Biochemist: The target is a putative 3-methyladenine DNA glycosylase from the TACK group.

Target sequence: MERLLSKRFFERDPAVVAEELLGKVIIRNLEGSILKGMIVETEAYYGAEDPASRARRGKLPHNRLMWEDPGTVFVYVVHGNNLFNVVTMPRGIPSAVLIRAVRPLEGIDTMMRNRKVKDLRNLANGPGKLCEALGITRDLNGLKVYDPKSPLRIVDSGITGLEVARSHRIGVREDLETPLRFYVRGSEFVCRNTPSRHKSLL

Starting nanobody, numbered sequentially along the chain: EVQLVESGGGLVQAGGSLRLSCVASGITLSKLILAWYRQPPGNERDWVATILRSSTYYADSVKGRFTVSRDNAKNTLYLQMNSLEPEDTATYYCWDLENKIWGQGTLVTVSS

Structural biologist: All structures and effects on binding here are computed predictions, not measurements.

Biochemist: If the S55R variant were made, would it be predicted to lose its grip on the target?

Structural biologist: Yes, its modelled grip loosens. Ser55, in the binder's CDR2, hydrogen-bonds through its backbone to the target's Glu49. With arginine, no reliable binding pose emerges. A positive charge near a glutamate looks attractive, but the long side chain may not fit. The starting design remains the incumbent.

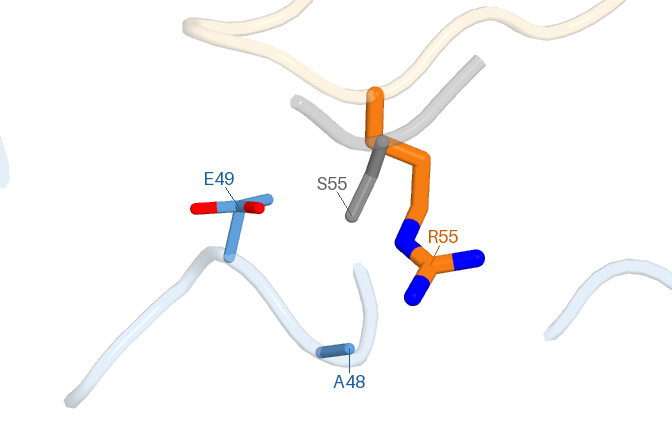
S55R beside target Ala48 and Glu49, with the old side chain gray, the new one orange and target residues blue. Dashes in these pictures mark polar contacts in a single prediction; the description keeps to bonds found in a majority of the models.

Biochemist: Is the binder expected to be worse than the incumbent after S54G/Y57H/L97M?

Structural biologist: Yes, it is predicted to bind far worse, and its placement becomes uncertain. In CDR2, Ser54 hydrogen-bonds to the target's Glu49 and Tyr57 rests against Met89 and Ile93. Leu97, in CDR3, lies on the target's Ala15. The mutations remove a hydroxyl, shrink a ring and make a hydrophobic anchor more flexible, so any could be responsible.

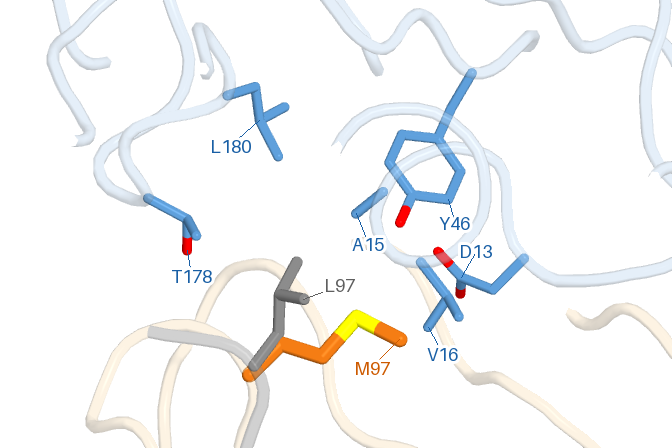
L97M overlaid on the incumbent's pose, near target Ala15, Val16 and Thr178.

Biochemist: Tell me whether R53K/E98A gains or loses predicted affinity.

Structural biologist: It gains predicted affinity and becomes the incumbent. In CDR2, Lys53 still leans on the target's Glu49 but lacks arginine's hydrogen bond to that residue's backbone. In CDR3, Ala98 keeps the backbone hydrogen bond to the target's Arg166 and the contact with Thr178, giving up Pro179. Those losses don't explain a gain, though shedding a negative charge near the target's Glu177 might help.

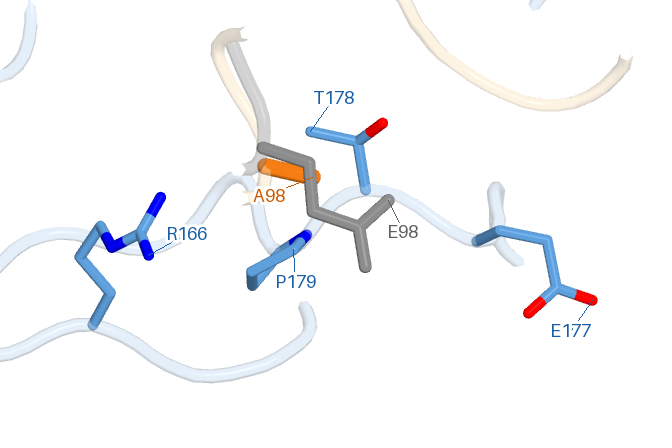
E98A with target Arg166, Glu177, Thr178 and Pro179.

Biochemist: What's the predicted binding verdict on I33L/T50V/A98V?

Structural biologist: Unfavorable: much weaker modelled binding, with no dependable pose. The binder's Ile33, in CDR1, nestles against the target's Tyr46, Thr178 and Leu180, and leucine branches differently. Valine at CDR2 position 50 resembles threonine but cannot make its hydrogen bond to the target's Asp13. Valine at 98 adds bulk beside Thr178. Their effects can't be separated.

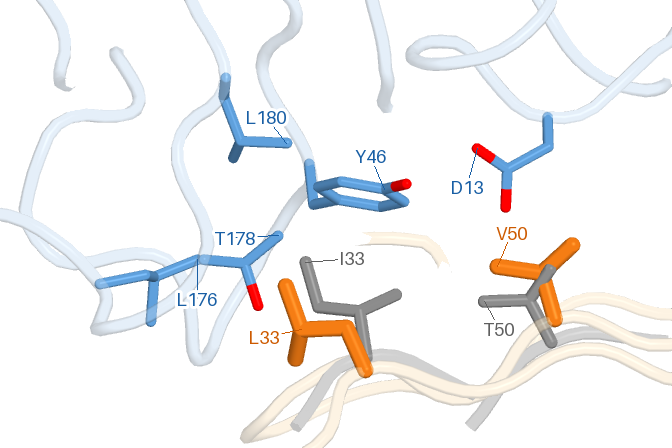
I33L and T50V overlaid on the incumbent's pose, near target Asp13, Tyr46, Thr178 and Leu180.

Biochemist: Is predicted binding preserved in the L32Y/K53G variant?

Structural biologist: No, it's sharply reduced in the prediction, and the complex is poorly defined. The binder's Leu32, in CDR1, only grazes the target's Thr178, while Lys53 lies against Glu49. Glycine removes that side chain and could loosen CDR2, but this pair doesn't reveal tyrosine's part.

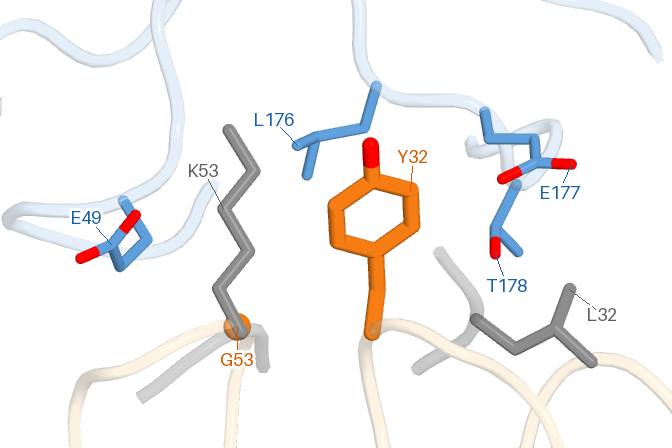
L32Y and K53G with target Glu49, Leu176, Glu177 and Thr178.

Biochemist: Will K53F let the binder engage the target more strongly in the prediction?

Structural biologist: No, it is expected to engage about as strongly, so the incumbent keeps Lys53. Phenylalanine maintains the contact with the target's Glu49 and also reaches Leu176. A positive charge seems dispensable here, at least when a ring supplies packing instead.

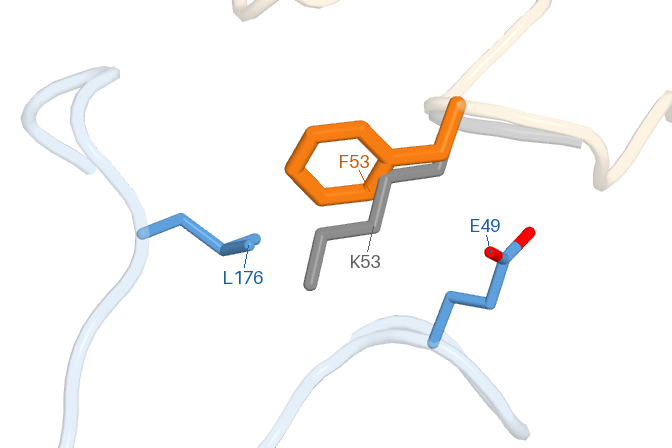
K53F beside target Glu49 and Leu176.

Biochemist: Would an I33L/L52N/Y58Q variant be expected to lose its grip?

Structural biologist: Yes, its predicted grip loosens greatly, leaving no trustworthy pose. Besides reshaping Ile33, this makes CDR2's Leu52 polar where it sits against the target's Tyr46 and Leu176. The binder's Tyr58 merely brushes Pro90 and Ile93. I suspect disrupted packing around Tyr46, though no mutation is isolated.

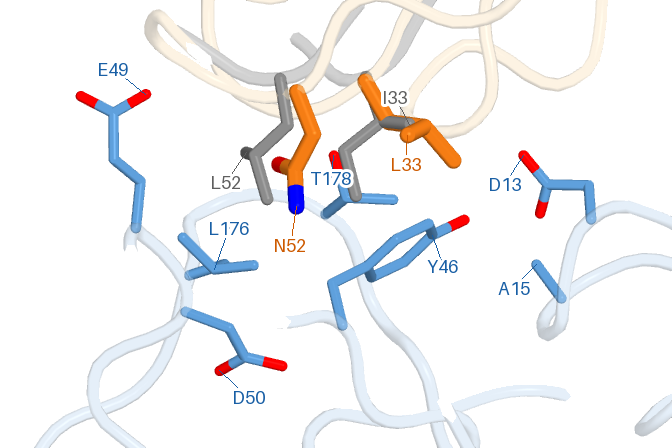
I33L and L52N overlaid on the incumbent's pose, near target Tyr46, Glu49, Leu176 and Thr178.

Biochemist: Is the modelled binder worse than the incumbent after S54R?

Structural biologist: No, it is predicted to bind about the same, and Ser54 stays. Arginine loses serine's side-chain hydrogen bond to the target's Glu49 and forms no salt bridge, but the backbone hydrogen bond survives. That suggests the main chain matters more here.

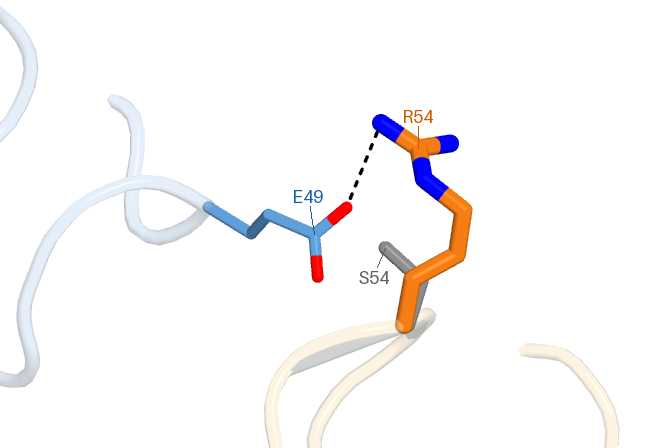
S54R beside target Glu49.

Biochemist: Tell me whether L52P/S55R/A98Y is computed to gain or lose affinity.

Structural biologist: It loses a great deal of predicted affinity and finds no convincing pose. Proline replaces the leucine lying on the target's Tyr46 and Leu176, and constrains the CDR2 backbone. Arginine at 55, already unfavorable alone, replaces a serine bonded to Glu49. Tyrosine at 98 could crowd the target's Thr178. All are plausible contributors.

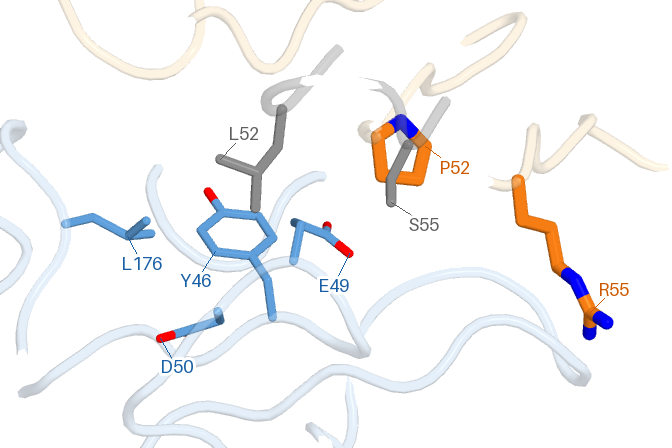
L52P and S55R with target Tyr46, Glu49, Asp50 and Leu176.

Biochemist: What's the computed verdict on K53R?

Structural biologist: Unfavorable: weaker predicted binding. Restoring arginine brings back its hydrogen bond to the backbone of the target's Glu49 and keeps the packing, so the contacts don't explain the drop. It does suggest that lysine contributed to the R53K/E98A gain, and that an extra hydrogen bond need not help.

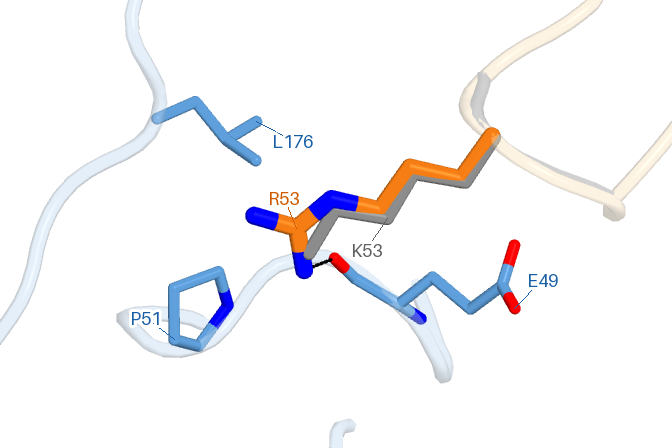
K53R near target Glu49, Pro51 and Leu176.

Biochemist: Is modelled binding preserved with K31Y/L97W?

Structural biologist: No, it's predicted to fall steeply, and the pose is unreliable. Lys31, in CDR1, rests on the target's Glu177, and tyrosine removes its complementary charge. Leu97 fits against the target's Ala15 and Thr178 while its backbone bonds to Arg166. Tryptophan may be too large there, but either mutation could be the cause.

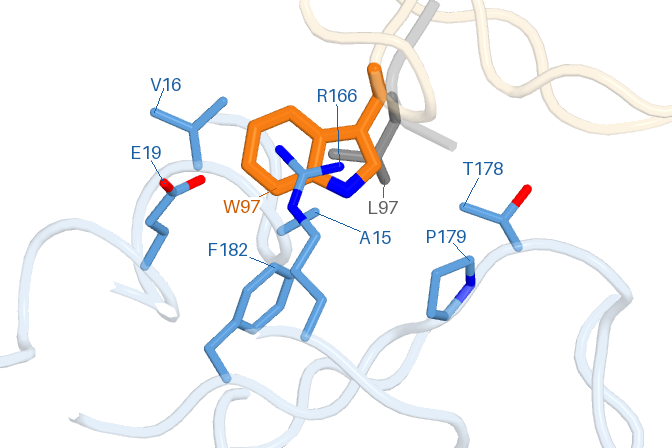
L97W among target Ala15, Val16, Arg166 and Thr178.

Biochemist: Will I33P let the modelled binder engage more strongly?

Structural biologist: No, far less strongly by prediction, without a credible pose. This single mutation singles out Ile33 as sensitive. Proline probably cannot fill the same space against the target's Tyr46, Thr178 and Leu180, and it also removes the backbone NH and restricts the chain's shape.

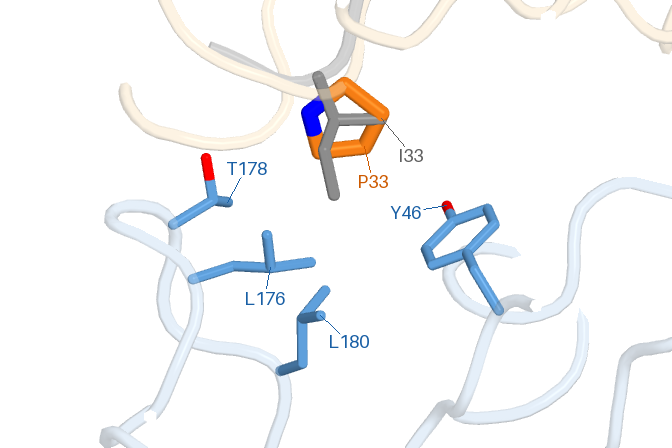
I33P with target Tyr46, Leu176, Thr178 and Leu180.

Biochemist: If T28D/L32Y/N99H were made, would it be predicted to lose its grip?

Structural biologist: No, its modelled grip tightens, and it becomes the incumbent. Tyr32 lies against the target's Glu177, where leucine only grazed Thr178, and the neighboring Ile33 gains a backbone hydrogen bond to Thr178. Position 28, in CDR1, makes no lasting contact before or after. His99, in CDR3, skims the target's Arg166, as asparagine did, and also Leu202. Tyrosine is the likeliest contributor, but it isn't isolated.

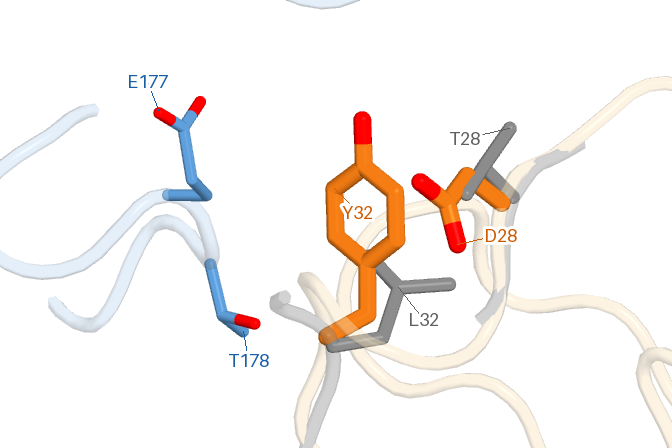
L32Y and T28D with target Glu177 and Thr178.

Biochemist: Is the binder expected to be worse than this incumbent after K53G?

Structural biologist: Yes, it is predicted to bind worse. Lysine's packing against the target's Glu49 dwindles to a faint touch. Since phenylalanine is tolerated, a side chain covering Glu49 seems useful, although arginine shows that coverage alone isn't enough.

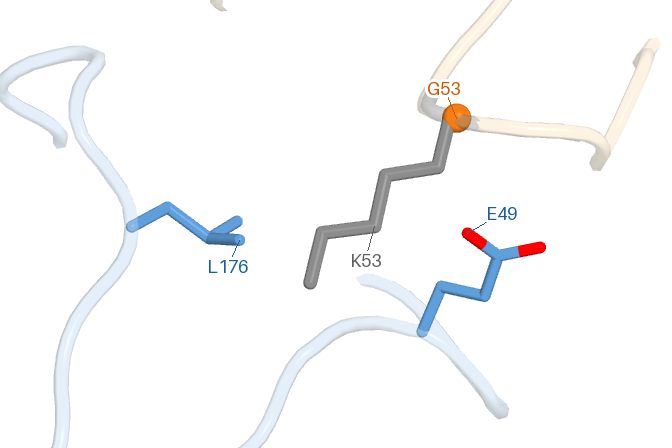
K53G beside target Glu49 and Leu176.

Biochemist: Tell me whether Y32N/T50P/Y58I gains or loses modelled affinity.

Structural biologist: It loses heavily in predicted affinity, and its position on the target is unresolved. Asparagine removes the ring lying on the target's Glu177. Proline removes the hydroxyl available to Asp13 and may distort the binder's strand. Tyr58 has only glancing contacts, but could support the fold. The blame can't be divided.

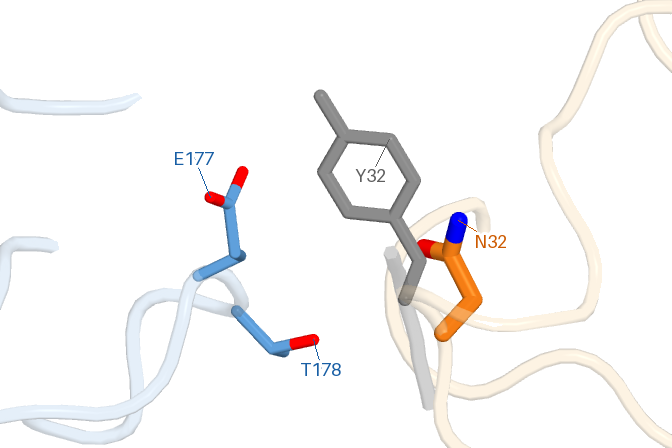
Y32N near target Glu177 and Thr178.

Biochemist: What's the predicted verdict on S55A?

Structural biologist: Favorable: stronger modelled binding, making it the incumbent. Alanine gives up serine's side-chain hydrogen bond to the target's Glu49, keeps the backbone one, and tucks against Ala48 and Glu49. The binder's Lys53 trades packing for a backbone hydrogen bond to Glu49, and Tyr57 gains hydrogen bonds to the backbones of Gly47 and Ala48, though Leu52 leaves Leu176. I infer that a small nonpolar group lets CDR2 seat better, which also fits arginine's poor showing here.

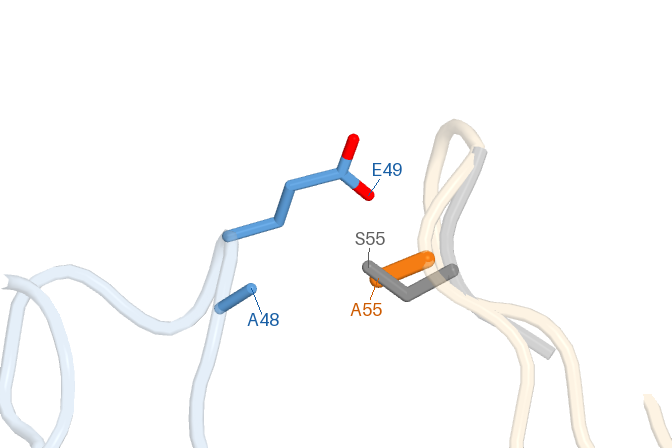
S55A beside target Ala48 and Glu49.

Biochemist: Is predicted binding preserved in Y32L/L97K/H99W?

Structural biologist: No, it's greatly reduced in the prediction. Leu32 gives up the target's Glu177 and just brushes Thr178. Lys97 loses leucine's packing on Ala15 and Thr178 and the backbone hydrogen bond to Arg166, perhaps because a charge suits that patch poorly. Trp99 picks up the target's Leu201, but in CDR2, Ala55 leaves Ala48 and Tyr57 loses its bonds to Gly47 and Ala48. Together, the mutations seem to unsettle the wider interface.

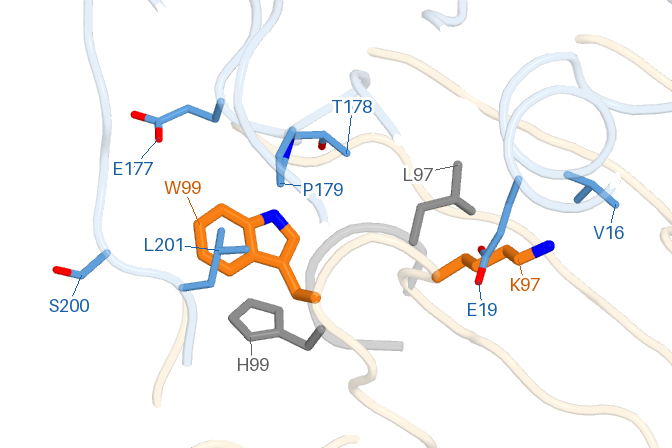
L97K and H99W near target Val16, Glu19, Thr178 and Leu201.

Biochemist: Will L52Y let the binder engage more strongly in the prediction?

Structural biologist: No, it is expected to engage much less strongly, and no clear pose remains. Leu52 sits against the target's Tyr46 and Glu49, where a rigid, larger ring probably doesn't fit. A preference for leucine's size and greasiness is also consistent with the asparagine and proline candidates, though those carry other mutations.

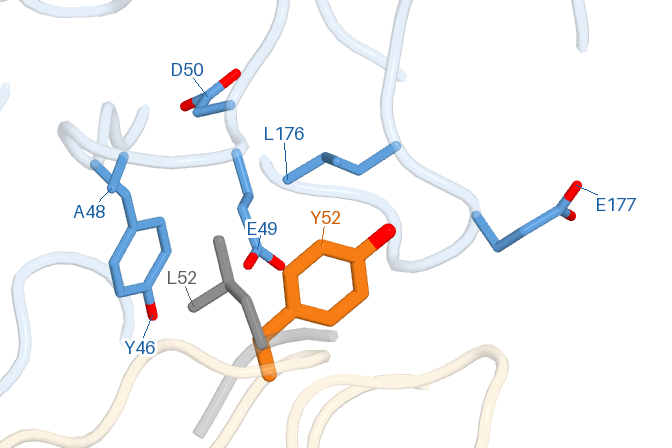
L52Y among target Tyr46, Ala48, Glu49 and Leu176.

Biochemist: Which design comes out best overall?

Structural biologist: The one carrying T28D/L32Y/R53K/S55A/E98A/N99H. It is predicted to bind far better than the start, with a confidently modelled interface.

Final sequence: EVQLVESGGGLVQAGGSLRLSCVASGIDLSKYILAWYRQPPGNERDWVATILKSATYYADSVKGRFTVSRDNAKNTLYLQMNSLEPEDTATYYCWDLAHKIWGQGTLVTVSS

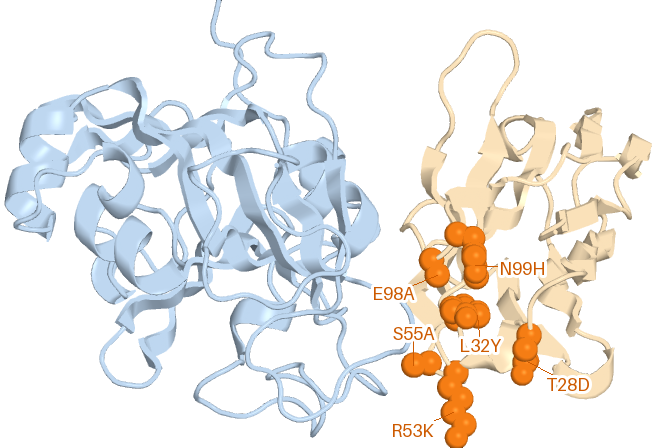
The final complex, with the target pale blue, the binder pale orange and side chains that differ from the start as orange spheres.

Biochemist: So what does this target want from a binder?

Structural biologist: The predictions favor a CDR2 that fits closely along the target's loop from Tyr46 to Glu49. Binder positions 53 to 55 offer backbone hydrogen bonds to Glu49, with small, nonpolar alanine preferred at 55. Position 53 takes lysine or phenylalanine, and 54 serine or arginine. Tyr57 supplies both packing and hydrogen bonds.

They also favor keeping aliphatic Ile33 and Leu52 against the target's Tyr46. Support from combined mutations is less direct for Tyr32 on Glu177, Thr50's hydroxyl at Asp13, and Leu97 and Ala98 beside Thr178 with their backbones bonded to Arg166. The binder's Trp47, on Met89 and Pro90, and Lys100, salt-bridged to Glu19, contribute contacts but are never varied.

The predictions argue against proline at 33, tyrosine at 52, glycine or arginine at 53 and arginine at 55, and more tentatively against bulk or charge at 97. Around the acidic Glu49, they favor close fit and backbone pairing over added positive charge.